Fitting a nanobody to the loops of a bacterial 8-oxo-dGTP diphosphatase

The site on this Bacteroidota 8-oxo-dGTP diphosphatase posed a mixed chemical problem. Its loops carried lysines, small polar residues and exposed backbone right beside leucine and aromatic rings, so a binder had to satisfy charges and hydrogen bonds while covering greasy surface.

Target sequence: MKTIKVVCGIIRNGDKIFIARRRKEKSLGGFWEFPGGKLEDGEDPKDALERELQEELSMEVVVEDYFMTNIHKYSTFTIELIAYHCNFISAAGSSTDHDKSEWIIPSKLSEFNLAPADISIALKFIEVSWGR

Starting nanobody: QVQLVESGGGLVQAGGSLRLSCAASGSIFEYAPTGWYRQAPGKQRELVATIAALGITDYADSVKGRFTISRDNAKNTVYLQMNSLKPEDTAVYYCRHVEDFFGDRYDYWGQGTQVTVSS

Backbone model:
Amino acid sequence: MKTIKVVCGIIRNGDKIFIARRRKEKSLGGFWEFPGGKLEDGEDPKDALERELQEELSMEVVVEDYFMTNIHKYSTFTIELIAYHCNFISAAGSSTDHDKSEWIIPSKLSEFNLAPADISIALKFIEVSWGR
Amino acid sequence: QVQLVESGGGLVQAGGSLRLSCAASGSIFEYAPTGWYRQAPGKQRELVATIAALGITDYADSVKGRFTISRDNAKNTVYLQMNSLKPEDTAVYYCRHVEDFFGDRYDYWGQGTQVTVSS
């Protein structure tokens, strides 16, 4: 059983955060997620997250503080999902991996069918979302 | 390692029905899409039907309303129910499972099963 390290962003624009739904032809297709990508060996996590958001979403962010890591066991691999706070700067509006996106108030996260590994991150974020 | 094994092909009269099965040996990612493709002699391989992680299905226009794709996760098996078969449905049918996750793509194909629809 291999472990895959993935960085993801809790991307804030004002009082809203960004979530995206994966395209049906991708793994986890139809689930909503905090977008991000695979962390390669020796790669700085914040740089990786900036790169992945630009590549996947044409999105520019400032990656800020570490939020949490969720370790989730899927049937064929374990994901180490490492979440960072991000501040939104701009986007060109397209995605290679997603077919829909939303900016939502954090309390609305519970209304979305989140990928299994993202659920714990969402729950903790809701719990502490205004503890700044 | 994943191997896909198709079964259920054969010779059938026009208007008849067949059910194809695609069983995965080994562990497959249950949240990855699986589909059926077909290739008739002298033609390009074409998509027939897909089923995604949350059960979202798509069909080629030529089979819509006649074919139904379904999945049994407990058995690691995907089915293609083919009704109202026509001679133009004659082809080798291939099962495909694609795990496309964070830039790592794994594309698995079965060996194929022959479907022949006689007039």
């Amino acid at each position: 059983m291999k472990t895959i390290k993935v960085v993801c962003g809790i991307i804030r624009n004002g009082d809203k955060i960004f979530i995206a739904r994966r395209r049906k032809e991708k793994s986890l297709g139809g689930f909503w997620e905090f977008p991000g990508g695979k962390l390669e060996d020796g790669e700085d996590p914040k740089d990786a997250l900036e790169r992945e958001l630009q590549e996947e979403l044409s999105m520019e962010v400032v990656v800020e503080d570490y939020f949490m890591t969720n370790i989730h066991k899927y049937s064929t691999f374990t994901i180490e999902l490492i979440a960072y706070h991000c501040n939104f700067i701009s986007a060109a509006g397209s995605s290679t991996d997603h077919d829909k996106s939303e900016w939502i108030i954090p309390s609305k996260l519970s209304e979305f069918n989140l990928a299994p590994a993202d659920i714990s991150i969402a729950l903790k974020f809701i719990e502490v979302s205004w503890g700044r | 390692q994943v191997q896909l094994v198709e079964s259920g092909g054969g010779l059938v009269q026009a208007g008849g029905s067949l059910r194809l099965s695609c069983a995965a040996s080994g562990s497959i990612f249950e949240y990855a899409p699986t589909g059926w493709y077909r290739q008739a002699p002298g033609k390009q391989r074409e998509l027939v039907a897909t089923i995604a992680a949350l059960g979202i299905t798509d069909y080629a226009d030529s089979v819509k309303g006649r074919f139904t794709i379904s999945r049994d996760n407990a058995k690691n098996t995907v089915y293609l129910q083919m009704n109202s078969l026509k001679p133009e449905d004659t082809a080798v049918y291939y099962c495909r499972h694609v795990e496309d996750f964070f830039g790592d793509r794994y594309d698995y194909w079965g060996q194929g099963t022959q479907v022949t629809v006689s007039s």

All structures and effects described here came from computation, not from experiment. Numbering runs sequentially along each chain rather than by an antibody scheme.

In the starting model, the binder's CDR1 lay against target Leu28, Tyr74 and Ser75, CDR2 against Lys24 and Gly29 to Phe31, and CDR3 against Lys26, Lys38 and a hydrophobic patch around Ile79. Each mutant was compared with the parent sequence, meaning the best design up to that point.

In the L54G/F101M mutant, predicted recognition of the target equalled that of the parent sequence, which was kept. Binder Gly54 gave up most contact with target Gly30 and Phe31, and Met101 lost target Phe77 and Ile79. Binder Ala53 and Phe102 reached Phe31 and Phe77 respectively, perhaps compensating.

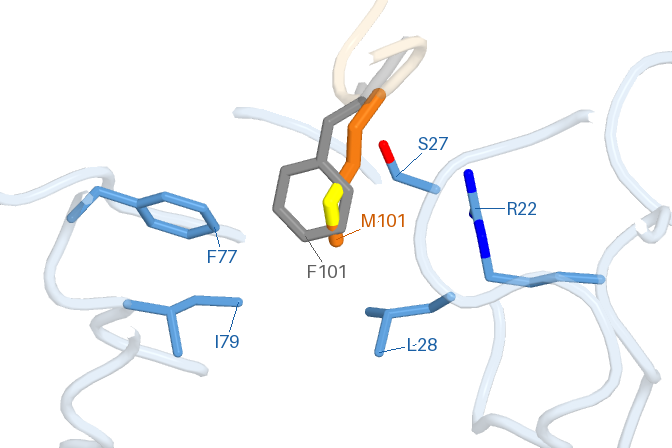
F101M near target Leu28, Phe77 and Ile79, with the old side chain gray, the new one orange and target residues blue. Each close-up shows one of several predicted models, with close polar atoms joined by dashes; only those that persist from model to model count as bonds in the text.

Given F29K and E30S, predicted binding dropped sharply. In CDR1, Phe29 had rested on target Ser27, Leu28, Tyr74 and Phe77, while Glu30 hydrogen-bonded to target Ser75. The mutant could not be placed reliably; lysine plausibly suited that largely hydrophobic niche poorly, though either change could have been responsible.

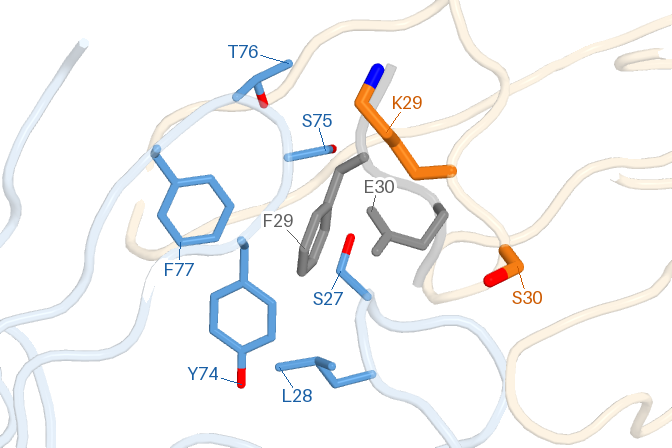
F29K and E30S near target Leu28, Tyr74, Ser75 and Phe77.

The I28T/A53L mutant was predicted to be a much weaker binder, and its position was uncertain. Binder Ile28 had made a backbone hydrogen bond to target Ser75. Ala53 in CDR2 had sat against target Leu28 and Gly29, where leucine may have been too bulky.

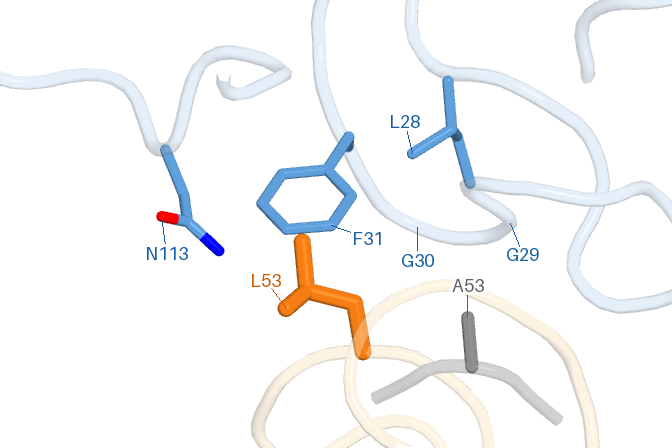
A53L near target Leu28, Gly29 and Phe31.

With I28E alone, modelled recognition was poorer than in the parent sequence. The glutamate hydrogen-bonded to both the backbone and side chain of target Ser75, but neighboring binder Phe29 lost target Ser27, Leu28 and Tyr74. The polar gains apparently did not repay that lost packing.

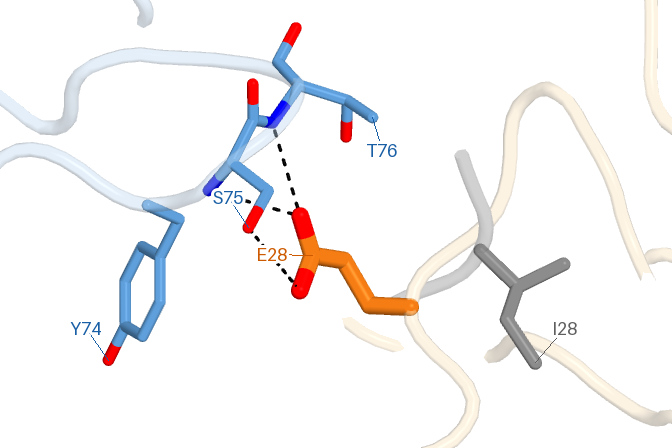
I28E near target Tyr74, Ser75 and Thr76.

Predicted binding rose with S27Q and L54A, and this mutant became the parent sequence. Binder Ser27 had only grazed target Thr76, whereas the longer glutamine lay against Ser75 and Thr76. Binder Ala54 still covered target Gly30 and Phe31, and both it and Ala53 gained backbone hydrogen bonds to target Gly29. The smaller side chain may have let CDR2 settle closer, although neither change was tested alone.

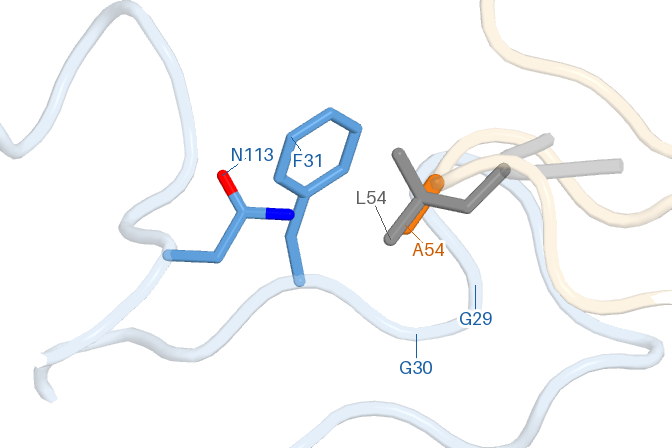
L54A near target Gly29, Gly30 and Phe31.

The A52Q/A54W mutant was a far weaker binder in the prediction, with no trustworthy placement. These two CDR2 alanines had fitted against target Lys24 and the stretch from Gly29 to Phe31. Larger side chains probably crowded that close approach.

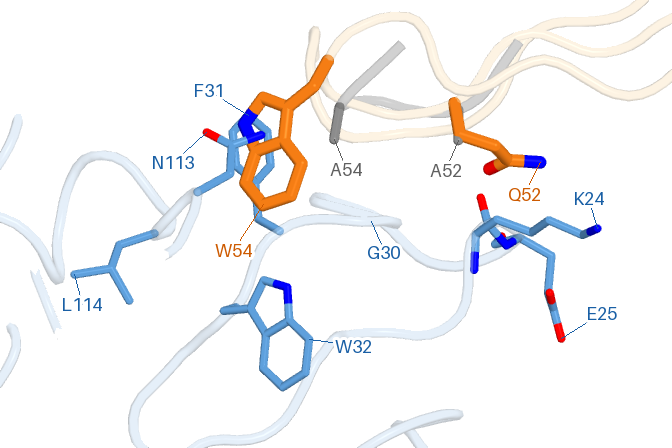
A52Q and A54W laid onto the earlier design's pose, near target Lys24, Gly30 and Phe31.

In the P33Q/A52Q/A53E mutant, computed recognition was much poorer. Binder Gln52 found hydrogen bonds to the backbone of target Lys24, Lys26 and Gly29. However, Gln33 lost the proline's packing on target Glu25 and Lys26, Glu53 held no steady contact, and both CDR2 backbone bonds to Gly29 disappeared.

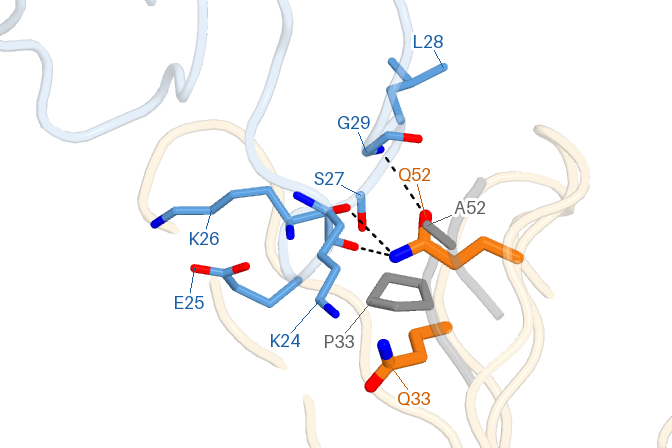
P33Q and A52Q along the target loop from Lys24 to Gly29.

Given I56D, predicted binding rose, and the change was carried forward. In CDR2, Ile56 had scarcely reached target Lys24 and Gly30, while aspartate settled against Lys24. An acid beside a lysine was probably favorable, although no new salt bridge appeared.

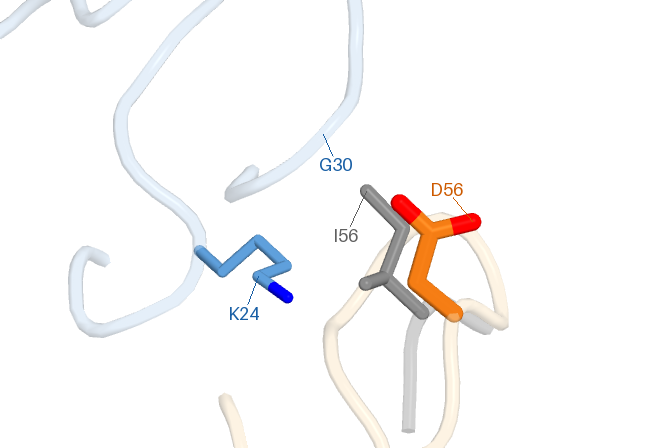
I56D near target Lys24 and Gly30.

The F102E mutant was essentially no different from the parent sequence in predicted binding, and was set aside. This CDR3 position traded packing on target Ile4 and Val6 for contact with Gly37 and a hydrogen bond to the Lys38 backbone. Binder Asp104 also paired with target Lys2, but the new glutamate lay near the like charge of target Glu56, so gains and costs may have cancelled.

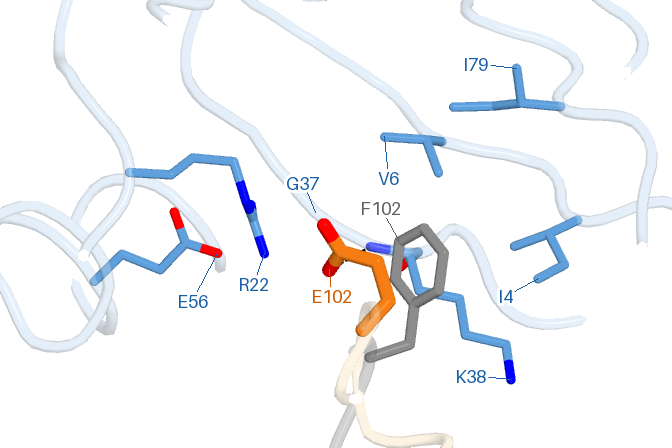
F102E near target Val6, Gly37, Lys38 and Glu56.

With Y31F and A53S, modelled recognition was far poorer. Binder Phe31 kept the tyrosine's contacts with target Leu28, Phe31, Tyr74 and Pro116, and binder Ser53 hydrogen-bonded to the backbone of target Leu28 and Gly29. The contacts did not explain the loss.

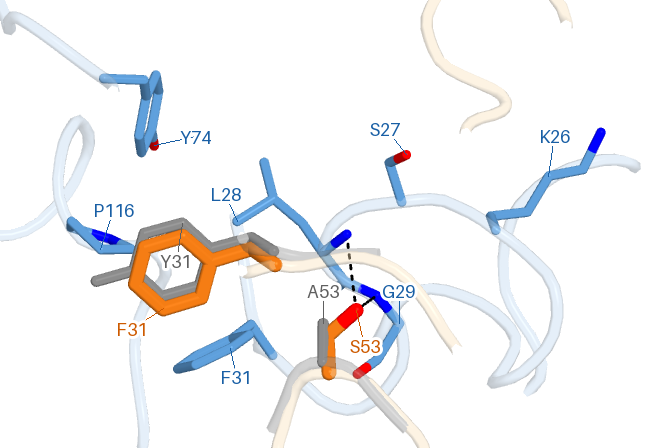
Y31F and A53S near target Leu28, Gly29, Phe31 and Tyr74.

Predicted binding rose given A53G, F102E and D104P, which together defined the new parent sequence. Binder Gly53 shed its side-chain packing but kept the backbone bond to target Gly29, and Glu102 again bonded to the backbone of target Lys38. Pro104, like the aspartate before it, made no lasting contact, while binder Asp100 and Phe101 gained hydrogen bonds to target Ser27. Since F102E alone had been neutral, the gain presumably needed at least one of the other changes.

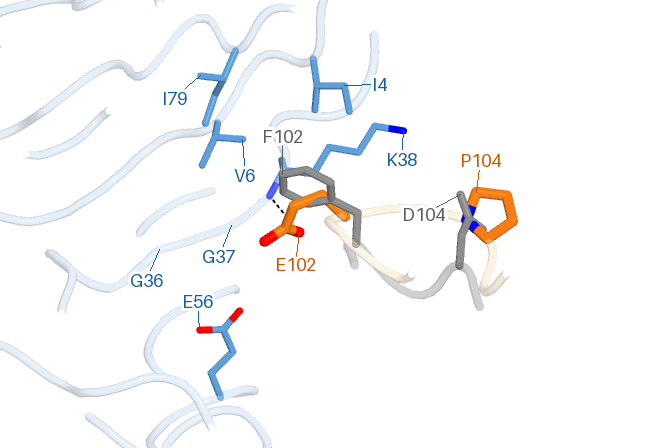
F102E and D104P near target Gly37, Lys38 and Glu56.

The Y31F/A54L/E102L mutant was expected to be a much weaker binder. Binder Phe31 again preserved the tyrosine's contacts, and Leu102 exchanged the bond to target Lys38 for broad hydrophobic packing. With leucine at 54, however, both CDR2 backbone bonds to target Gly29 vanished, and the salt bridge from binder Asp100 to target Lys26 was also lost.

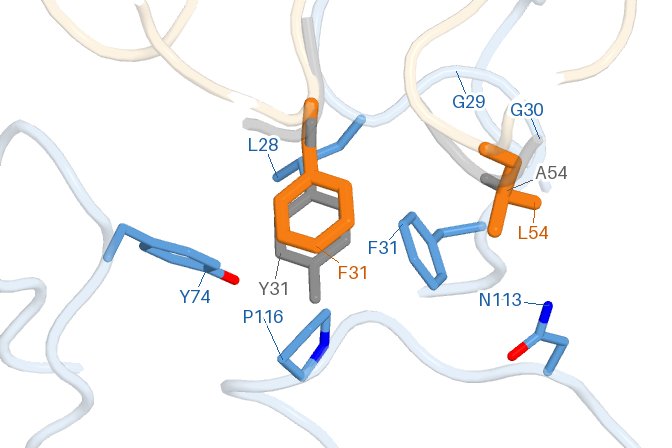
Y31F and A54L near target Leu28, Gly29, Phe31 and Tyr74.

In the Q27S/G53S/R105E mutant, predicted recognition was much poorer. Binder Ser27 only brushed target Ser75 and Thr76, Ser53 added contacts around target Leu28 and Gly29, and position 105 remained without a steady partner. Binder Asp100 lost its salt bridge to target Lys26, a possible contributor.

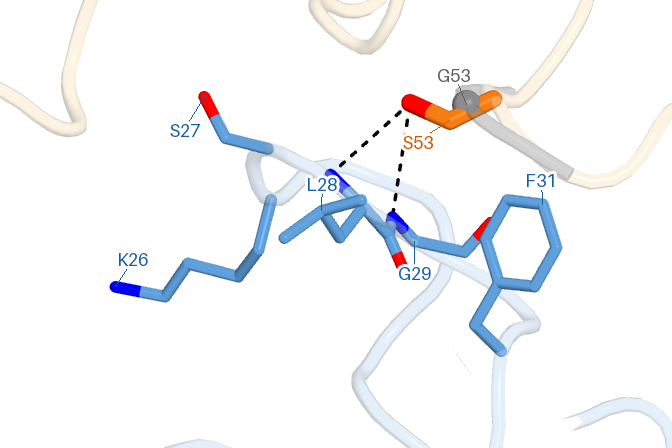
G53S near target Leu28, Gly29 and Phe31.

Given Q27N and D100H, computed binding dropped. The shorter binder Asn27 reached target Ser75 but not Thr76, and His100 offered target Lys26 a hydrogen bond in place of a salt bridge. Binder Phe29 also lost target Ser27 and Leu28. A new salt bridge from binder Glu102 to target Arg22 apparently fell short of compensating.

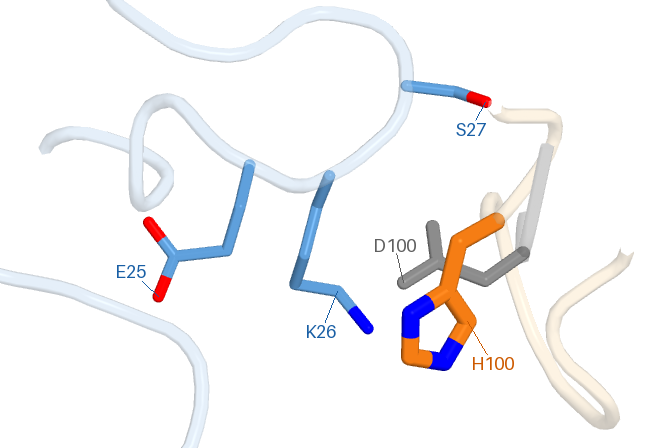
D100H near target Glu25, Lys26 and Ser27.

The I28N/P33G/E102Y mutant was modelled as a far weaker binder. Binder Asn28 lost the backbone bond to target Ser75, and Gly33 largely withdrew from target Glu25 and Lys26. Tyr102 left target Lys38 for Val6, Phe77 and Ile79. Binder Phe29 again lost target Ser27 and Leu28, suggesting a loosened CDR1.

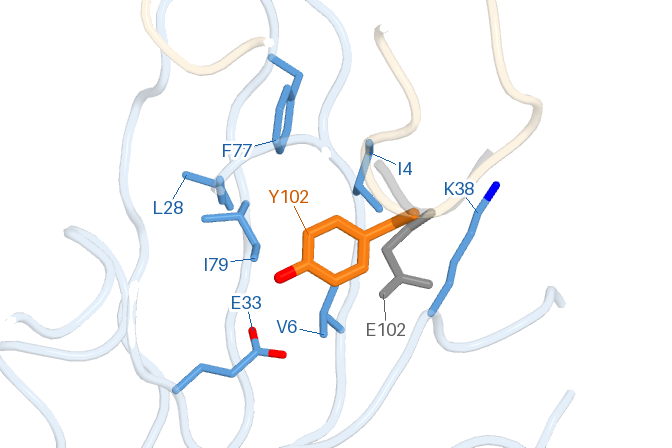
E102Y near target Val6, Lys38, Phe77 and Ile79.

With Y31V, predicted recognition was poorer than in the parent sequence. Valine kept the backbone bond to target Leu28 and most of the packing, but seemed too short to reach target Pro116. Binder Gln27 also came away from target Ser75 and Thr76.

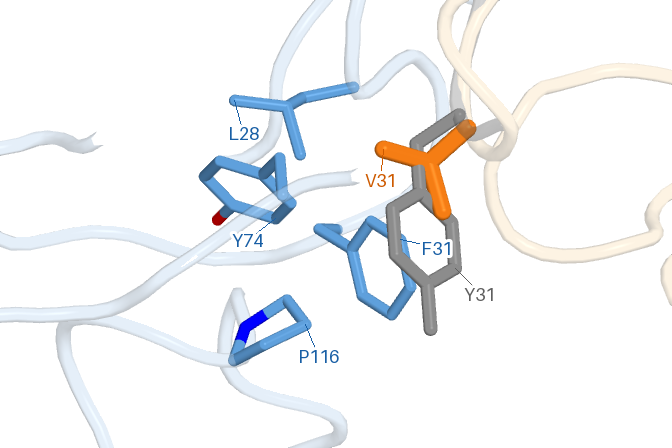
Y31V near target Leu28, Phe31, Tyr74 and Pro116.

Given I28R, G53S and F101H, predicted binding fell steeply. Binder Arg28 kept the backbone bond to target Ser75, and Ser53 again added contacts at target Leu28. The more polar His101 lost the phenylalanine's packing on target Val6 and Ile79, while binder Phe29 lost target Ser27 and Leu28. Reduced hydrophobic cover was a plausible cause.

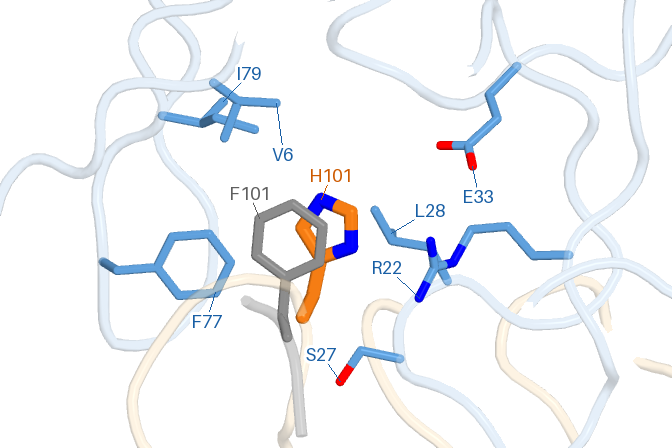
F101H near target Val6, Leu28, Phe77 and Ile79.

The best design overall carried S27Q, A53G, L54A, I56D, F102E and D104P. It had a confidently modelled interface and was predicted to bind far better than the starting nanobody.

Final sequence: QVQLVESGGGLVQAGGSLRLSCAASGQIFEYAPTGWYRQAPGKQRELVATIAGAGDTDYADSVKGRFTISRDNAKNTVYLQMNSLKPEDTAVYYCRHVEDFEGPRYDYWGQGTQVTVSS

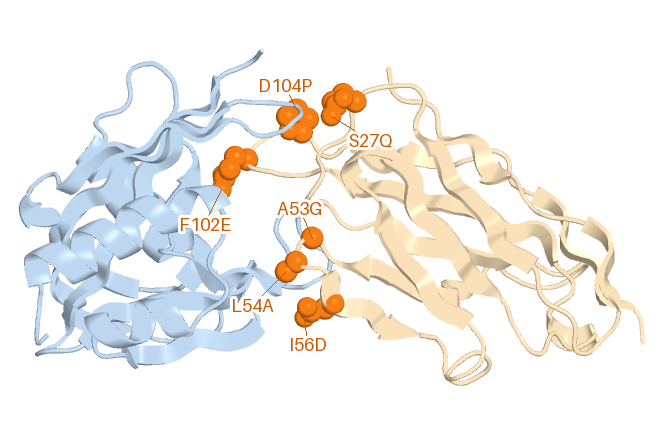
The whole final complex, with the target pale blue, the binder pale orange and side chains that differ from the start as orange spheres.

The predictions favored an aromatic core of binder Phe29, Tyr31 and Phe101 around target Leu28, Tyr74 and Phe77, although methionine at 101 was tolerated in one pairing. They favored small residues at binder positions 52 to 54, with backbone bonds to target Gly29. Around this core, they favored acids facing lysines: binder Asp56 and Asp58 at target Lys24, and Asp100 at target Lys26. Binder Gln27 and Glu30 supplied polar contact at target Ser75, while position 102 accepted phenylalanine or glutamate.

The models argued against replacing binder Ile28, Tyr31 or Pro33, and against serine or anything larger at 53, though most of that evidence came from combined changes. Above all, they gave no net reward for extra hydrogen bonds that came at the expense of binder Phe29's packing or the backbone pairing with target Gly29.